Mutating a nanobody against a calcineurin-like phosphoesterase domain-containing protein

Target, a calcineurin-like phosphoesterase domain-containing protein: MNSFQHFDINVVGRDFAVGDIHGHFARLLGVLDEIGFDKVIDRLFCTGNLIDRGPQSHLSVEWLDQPWFFSVQGSTEALAIEYVEGQRLDYQKYVANGASWFLELSDEKQLHFAKRFFRMPLALEVDTAEGLIGIVHACCPLPTWDLMSAVAREELPGLLQLRKSCLWSHMRLRSGDTSGIPDLRALIVGHTLVRQPEVLGNVFHIDTGGWQADGSGYFTILELATLYMHERK

Starting nanobody, numbered sequentially along the chain: QVQLVESGGGLVQPGGSLRLSCAASRSISDDDEVGWYRQAPGKERESVASHRAFGIIYYADSVKGRFTISRDNAKNTVYLQMNSLKPEDTAVYYCTTDDDEGLEESWGQGTQVTVSS

Predicted starting complex, target first:
């Protein structure tokens, strides 16, 4: 498993980040059209959670195979992997969180999705003209990005503990911790639903609920080089 | 689902001390994040202290130097030692720990701390 990926600066186009998608790929395409996203030269980086809840979760692998779309592994991808690997899950919670689409698939199809999700990195970073951007699903639990990347590459111990925090932790947001990550220009995360983007130190929480079934949320699209946030619909 | 039971609250005079305990229904390990929050009447729940991953400990500025979070994994218990208590510390105190299944953060029932003459 390649837990960490580096992306060089995009010299031909723009780079953007988006929060949790949860199977709402058609809605996201509409937002990308509105901002003039160019699939030939631009890149889109997702904070994870491509699947569950939404009606188009089955399109997740097709998106991961696009040359303009990249994503860290989210908690829903991790659960799909754990399910296929026979790990113990709270089945009722898994169904309640929108995994019926996956559970109804044949064993062969479940394995196909799980194998692709397994290749998704735990963390990624992108060079920009204005500095280094980091992306994880939930939280960076370490005080610097250098330490985080060293653990993710297994140069230091603690990969399982890092994985748990990157996929599940709410602690930084809920504590109001503004300490930030000093060796990044910004860290971008999803996982925890926010009514509007929340910035604590240099940590940008951008899961504004574009996947909510009642339509109450929206996709936040953040341009990496400028940190400008395209909000709403 | 993890059950959390807070205890150790009570009425104490300003300057006094209390030790809160939080017993978890299942094993907790160094990998689990644990924390204490409080909620005063009419206010939002706020973080007090947390024992995060990799041994990182957070304290709110209002309690730093007076409160100490600790845990005893063999007893599945998290503690909050509260010293030099002030009337402003009056609140219901809650503990939380991550669930190994990772779907939702677990919360306890709370214990009342009242700091009053």
């Amino acid at each position: 498993m390649n837990s960490f990926q580096h992306f060089d600066i995009n010299v031909v186009g723009r780079d953007f980040a988006v929060g949790d998608i949860h199977g709402h790929f058609a809605r996201l395409l509409g937002v990308l059209d509105e901002i003039g996203f160019d699939k030939v030269i631009d890149r889109l980086f997702c904070t994870g959670n491509l699947i569950d809840r939404g009606p188009q979760s089955h399109l997740s692998v097709e998106w991961l195979d696009q040359p303009w779309f990249f994503s860290v592994q989210g908690s829903t991808e991790a659960l799909a992997i754990e399910y296929v690997e026979g790990q113990r899950l709270d089945y009722q919670k898994y169904v309640a969180n929108g995994a019926s689409w996956f559970l109804e698939l044949s064993d062969e199809k479940q394995l196909h999705f799980a194998k692709r999700f397994f290749r998704m990195p735990l963390a990624l970073e992108v060079d920009t003209a204005e500095g280094l951007i980091g992306i994880v699903h939930a939280c960076c639990p370490l005080p610097t990005w250098d330490l985080m990347s060293a653990v993710a590459r297994e140069e230091l111990p603690g990969l399982l503990q890092l994985r748990k925090s990157c996929l599940w932790s709410h602690m930084r947001l809920r504590s109001g911790d503004t300490s930030g990550i000093p060796d990044l220009r910004a860290l971008i995360v999803g996982h925890t639903l926010v009514r509007q983007p929340e910035v604590l130190g240099n940590v940008f929480h951008i899961d504004t609920g574009g996947w909510q079934a009642d339509g109450s949320g929206y996709f936040t699209i953040l341009e990496l080089a400028t940190l400008y946030m395209h909000e709403r619909k | 689902q993890v059950q959390l039971v807070e205890s150790g609250g009570g009425l104490v005079q300003p300057g006094g001390s209390l030790r809160l305990s939080c017993a978890a229904s299942r094993s907790i390990s160094d990998d689990d994040e644990v924390g204490w929050y409080r909620q005063a009447p009419g206010k939002e729940r706020e973080s007090v202290a947390s024992h995060r991953a990799f041994g990182i400990i957070y304290y709110a500025d209002s309690v730093k130097g007076r409160f100490t979070i600790s845990r005893d994994n063999a007893k599945n218990t998290v503690y909050l030692q509260m010293n030099s208590l002030k009337p402003e510390d009056t609140a219901v105190y809650y503990c939380t720990t991550d669930d190994d299944e990772g779907l939702e953060e677990s919360w306890g029932q709370g214990t009342q701390v009242t700091v009053s003459s």

All structures and binding effects here come from computation, not measurement.

1. On this prediction, E33N/F54S would make binding far weaker. In the starting design, our first incumbent, CDR1 Glu33 hydrogen-bonds to target Ser169 and rests against Met171, while CDR2 Phe54 nestles among target Pro141, Leu142, Gly158, Gln161 and Leu162. The mutant has no reliable pose. Serine probably cannot fill that largely nonpolar patch, though losing the glutamate may also matter.

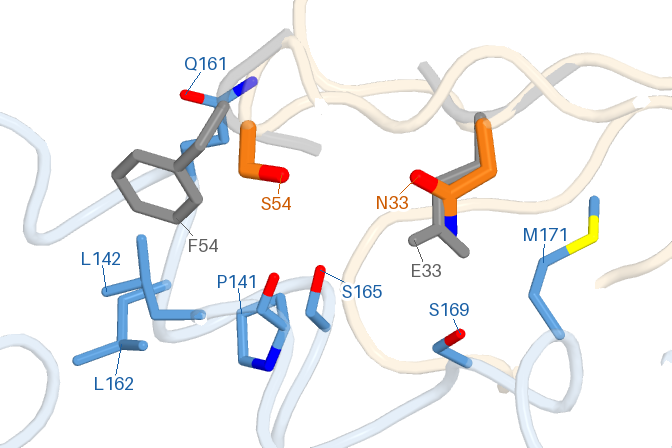
E33N/F54S near target Pro141, Leu142, Ser169 and Met171, with old side chains gray, new ones orange and target residues blue. Only one of the repeated predictions is pictured each time, with dashes for its possible hydrogen bonds; the text counts only contacts that most of the models share.

2. Bearing V34K/R52E/G102A, the binder is predicted to bind much less strongly, with no dependable placement. CDR2 Arg52 hydrogen-bonds to target Ser175 and pairs with Asp177, which a glutamate could repel. Binder Val34 and Gly102 only graze target Met171 and Trp168, respectively, but their replacements may share the blame.

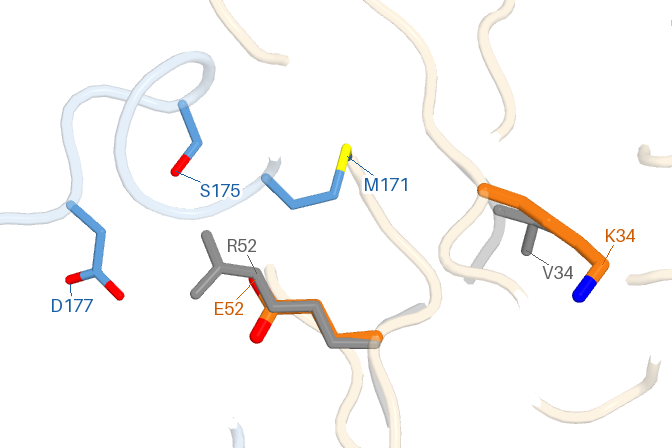
R52E and V34K beside target Met171, Ser175 and Asp177.

3. Judged by the model, R52H/I56V is a large loss for binding, and the pose becomes uncertain. Histidine is shorter than arginine and mostly neutral, so it is unlikely to keep the salt bridge to target Asp177. Valine trims a CDR2 residue that only brushes target Pro141 and Pro143. The effects cannot be separated.

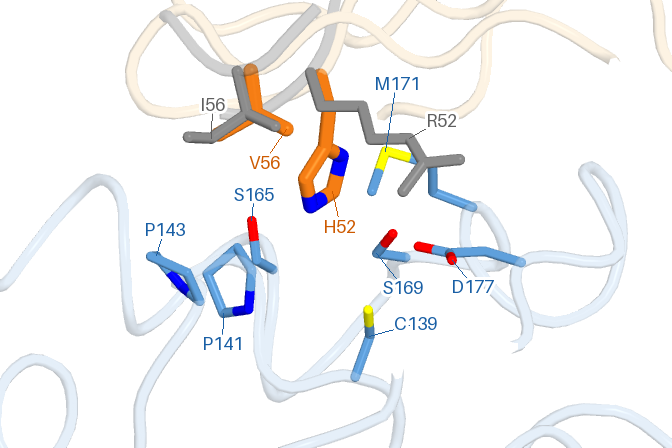
R52H/I56V near target Pro141, Pro143, Met171 and Asp177.

4. Predicted affinity after F54N/G102W stands far below that of the incumbent. Asparagine offers a small polar group to the target's proline and leucine patch, while tryptophan adds bulk to CDR3 near target Trp168. Either could explain why no convincing complex emerges.

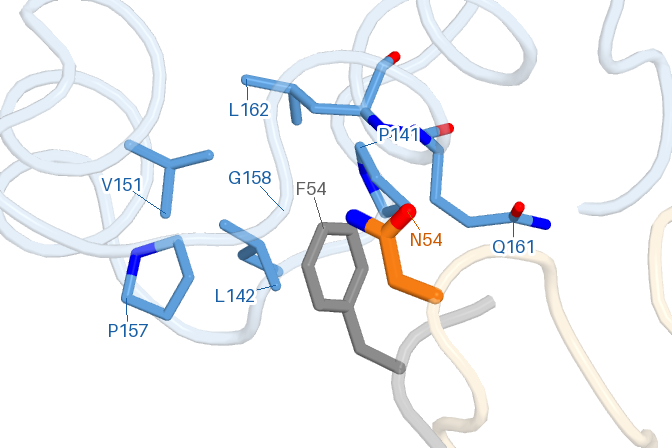
F54N among target Pro141, Leu142, Gln161 and Leu162.

5. As computed, E33D/E105D would leave binding about the same. Both acids shorten but keep their charge. Binder Asp33 retains the contacts with target Ser169 and Met171, and CDR3 Asp105 keeps the salt bridge to target Arg174, though not the packing. Binder Glu101 now leans on target Trp168. The incumbent stays.

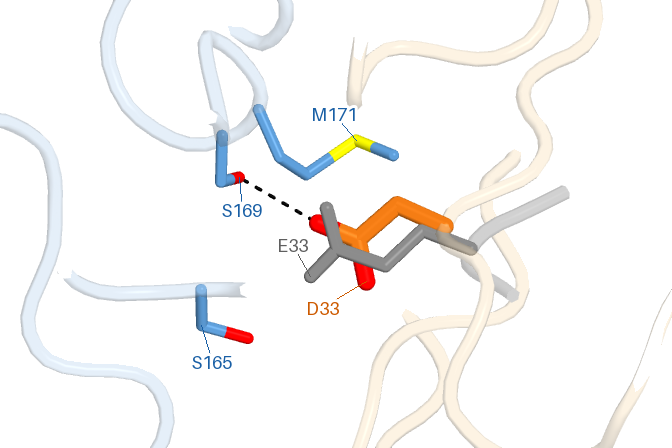
E33D beside target Ser165, Ser169 and Met171.

6. With D30A/D31Y/R52G, the binder is expected to hold the target less strongly. In the incumbent, CDR1 Asp30 makes a backbone hydrogen bond to target Gln161, and Asp31 lies against the same residue. Tyrosine may crowd this spot, and glycine removes the side chain that reaches target Ser175 and Asp177. Without a trustworthy pose, the cause remains open.

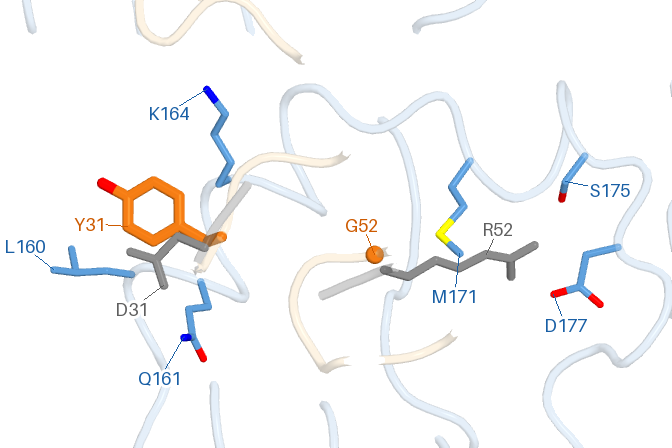
R52G and D31Y near target Gln161, Lys164, Ser175 and Asp177.

7. By this calculation, E33I/F54M/E101H is a heavy loss for binding and yields no settled pose. Isoleucine cannot make binder Glu33's hydrogen bond to target Ser169, and methionine, though nonpolar, lacks Phe54's rigid ring. Histidine replaces a CDR3 glutamate that makes only glancing contact.

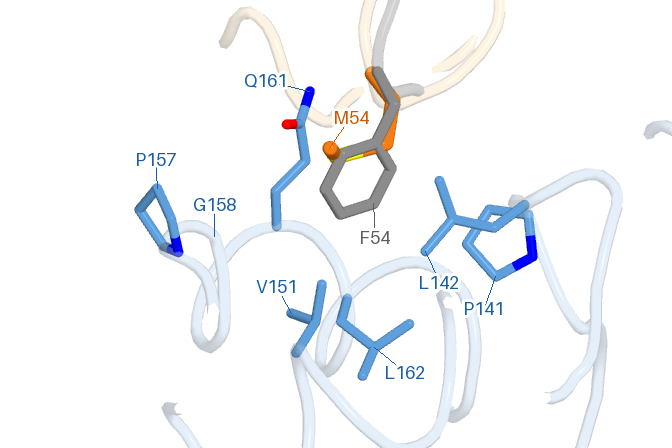
F54M among target Pro141, Leu142, Gly158 and Leu162.

8. Modelled affinity after D31T/E101R stands above that of the incumbent. Binder Thr31 still lies against target Gln161 and adds side-chain and backbone hydrogen bonds to Lys164. Binder Glu101 only skims target Leu79, Arg88, Asp90 and Trp168, whereas Arg101 forms a salt bridge with Glu82 and a hydrogen bond to the Arg88 backbone. A long, positive side chain appears to suit this acidic neighborhood, although either mutation could supply the gain. Both are carried forward.

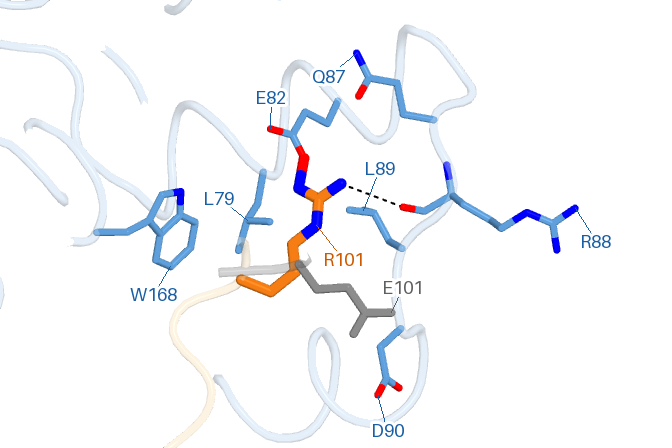
E101R near target Glu82, Arg88, Asp90 and Trp168.

9. On this prediction, R52K/Y58F/R101Y would weaken binding, leaving the pose in doubt. Lysine keeps the charge of binder Arg52, and phenylalanine keeps the Tyr58 ring that lies on target Ser175 and Asp177. Tyrosine at 101 cannot form the salt bridge to target Glu82, making it a plausible but unproven cause.

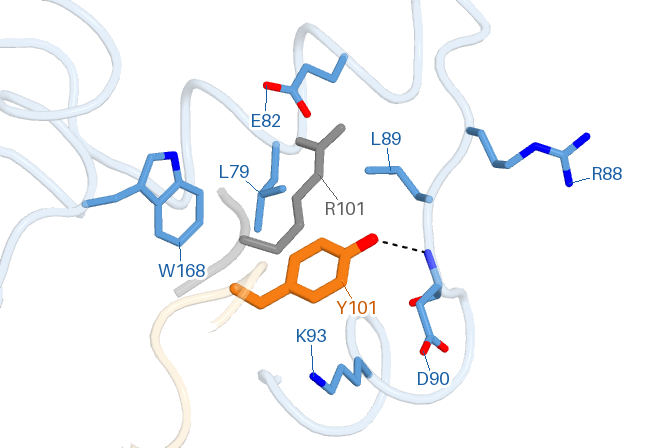
R101Y near target Glu82, Arg88 and Asp90.

10. Bearing T31Y/G35Y/G102S, the binder is computed to bind far less strongly and cannot be placed with confidence. Tyrosine at 31 probably disturbs threonine's hydrogen bonds to target Lys164. Binder Gly35 and Gly102 sit at the fringes of target Met171 and Trp168, where added side chains might clash or alter the loops.

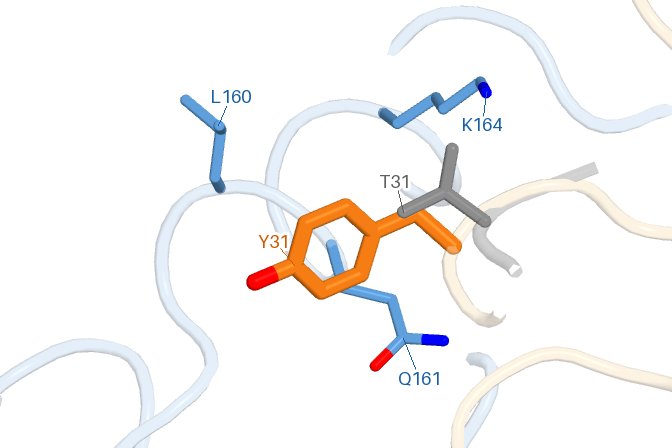
T31Y beside target Leu160, Gln161 and Lys164.

11. In the model, T31N/E33I/F54L is a major loss for binding, with no credible pose. Asparagine changes the polar group facing target Lys164, isoleucine gives up the hydrogen bond to Ser169, and leucine offers less surface than phenylalanine to Pro141 and Leu142. All may contribute.

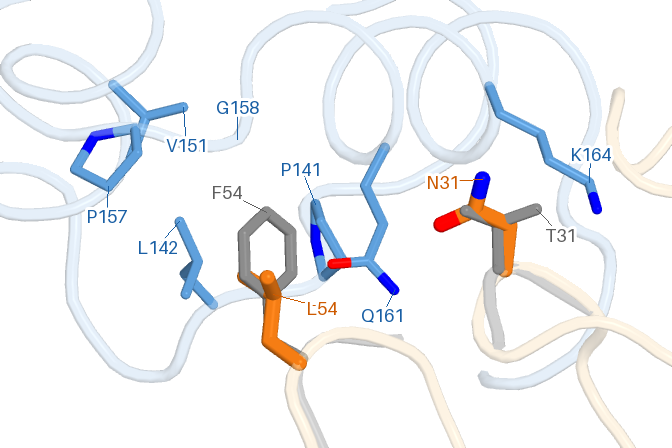
F54L and T31N near target Pro141, Leu142, Gln161 and Lys164.

12. Expected affinity after D32N/Y58H/L103W stands far above that of the incumbent. CDR3 Leu103 rests only on target Lys93, whereas Trp103 spreads across Leu79, Lys93, Tyr94, Asn97 and Trp168. Filling this partly aromatic surface is the likeliest source of the gain, though it is not tested alone. Binder His58 stays against target Asp177. Binder Asn32 gives up the salt bridge to target Lys164 and Thr31 loses its side-chain hydrogen bond, but that lysine now pairs with binder Asp98 and bonds to the Asp99 backbone. Binder Glu104 also settles against target Lys93. This mutant becomes the incumbent.

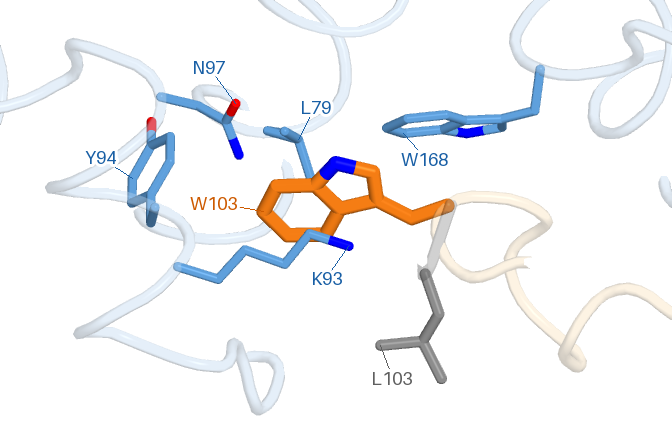
L103W among target Leu79, Lys93, Tyr94, Asn97 and Trp168.

13. As modelled, V34N/F54M/D98G would make binding much weaker. Binder Met54 keeps most of phenylalanine's neighbors but trades target Pro141 for Val151. Gly98 abandons the salt bridge to target Lys164, while Asn34, like valine, hardly reaches Met171. The binder also loses Asp30 and Ala53 contacts with target Gln161 and the Arg52 hydrogen bond to Ser175. New contacts from binder His58 to target Asp177 and from Trp103 to target Asp90 apparently do not compensate.

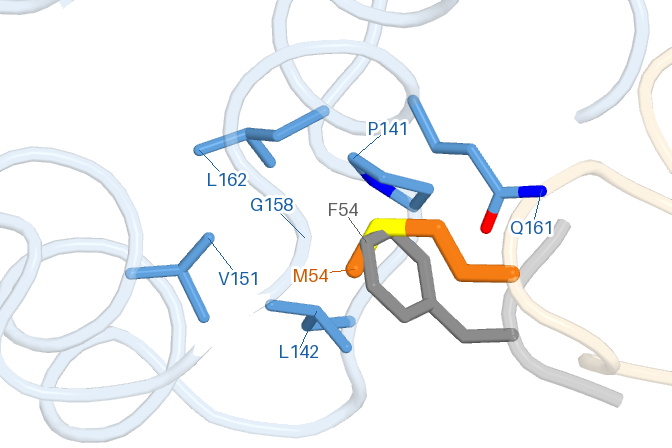
F54M among target Pro141, Leu142, Val151 and Leu162.

14. Carrying F54N/H58N/D100E, the binder is predicted to bind far more weakly, in no well-defined pose. The asparagines replace rings that lie on the target's nonpolar patch and on Asp177. Binder Asp100 bonds to target Lys164 through its backbone, which glutamate could in principle also do, so suspicion falls mainly on the lost rings.

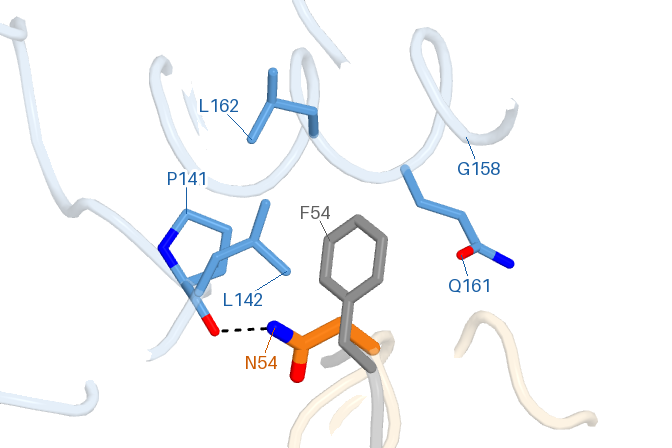
F54N near target Pro141, Leu142, Gly158 and Leu162.

15. Read from the prediction, V34L/R52G/I57T is a gain for binding. Glycine sacrifices Arg52's bonds to target Ser175 and Asp177, but also removes a positive charge close to target Arg172. Binder Ser50 now lies against target Met171, while Asp30 and Ala53 release target Gln161. Binder Leu34 only grazes Met171, and Thr57 makes no lasting contact. Relief of repulsion may help, but the contacts do not fully explain the result. Arg52 is dispensable here, so the loss with R52G in mutant 6 may reflect its companion mutations or the earlier background. All three mutations enter the incumbent.

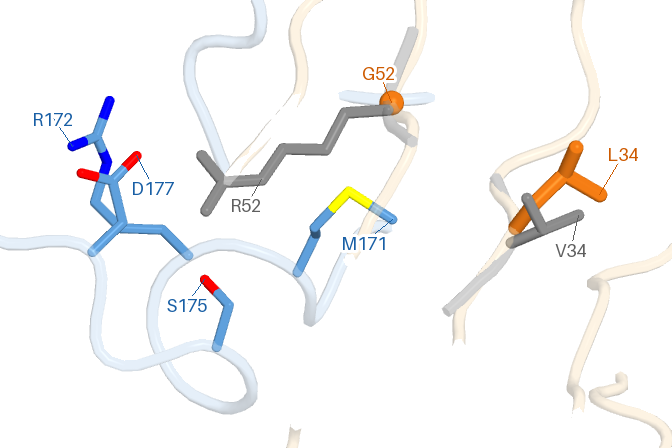
R52G and V34L near target Met171, Arg172, Ser175 and Asp177.

16. Computed affinity after G52L/D98E/D100W stands far below that of the incumbent, and no reliable complex forms. Leucine restores bulk beside target Met171, glutamate lengthens the acid paired with target Lys164, and tryptophan places a large ring near that lysine. Crowding or a displaced salt bridge could be responsible.

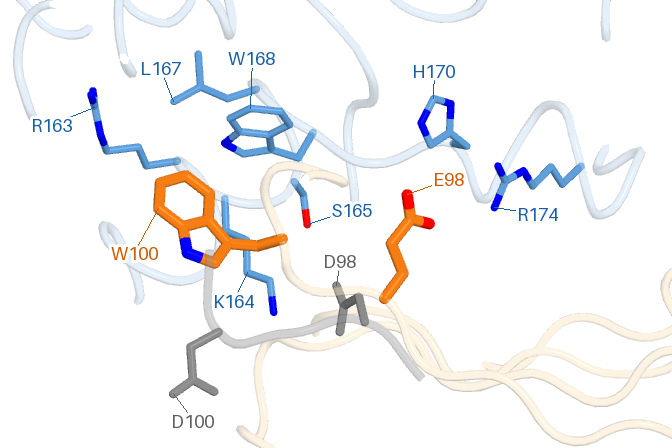
D100W and D98E near target Arg163, Lys164, Trp168 and Arg174.

The best design is mutant 15, which combines D31T/D32N/V34L/R52G/I57T/Y58H/E101R/L103W. It has a confidently modelled interface and is predicted to bind far more strongly than the starting nanobody.

Final sequence: QVQLVESGGGLVQPGGSLRLSCAASRSISDTNELGWYRQAPGKERESVASHGAFGITHYADSVKGRFTISRDNAKNTVYLQMNSLKPEDTAVYYCTTDDDRGWEESWGQGTQVTVSS

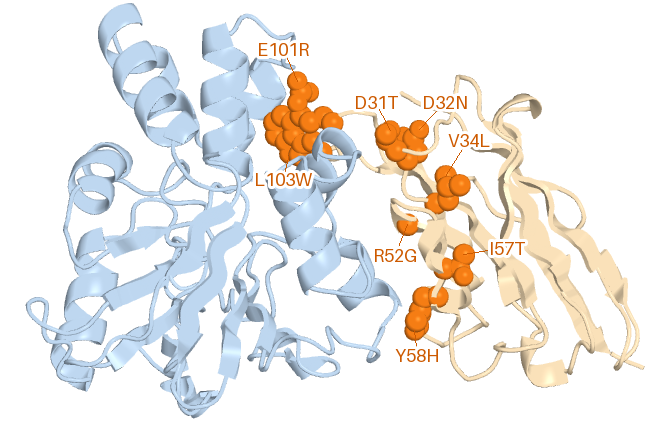
The final complex, with the target pale blue, the binder pale orange and side chains that differ from the start as orange spheres.

Against this target, the predictions favor two aromatic anchors: binder Phe54 on the patch around target Pro141, Leu142 and Leu162, and binder Trp103 against target Leu79, Lys93, Tyr94 and Trp168. They favor a long, positive side chain at 101 for target Glu82, and acids at 98, 104 and 105 for target Lys164, Lys93 and Arg174. A small polar residue at 31 suits target Gln161 and Lys164, either acid at 33 serves Ser169, and histidine at 58 fits against Ser175 and Asp177. Position 52 can do without its salt bridge, and the best design has glycine there.

The predictions discourage replacing binder Phe54 or Gly102, putting tyrosine at 31, removing the acid at 33 and altering Asp98. Every such mutant loses predicted affinity, but each carries other mutations too, so none of these preferences is established in isolation.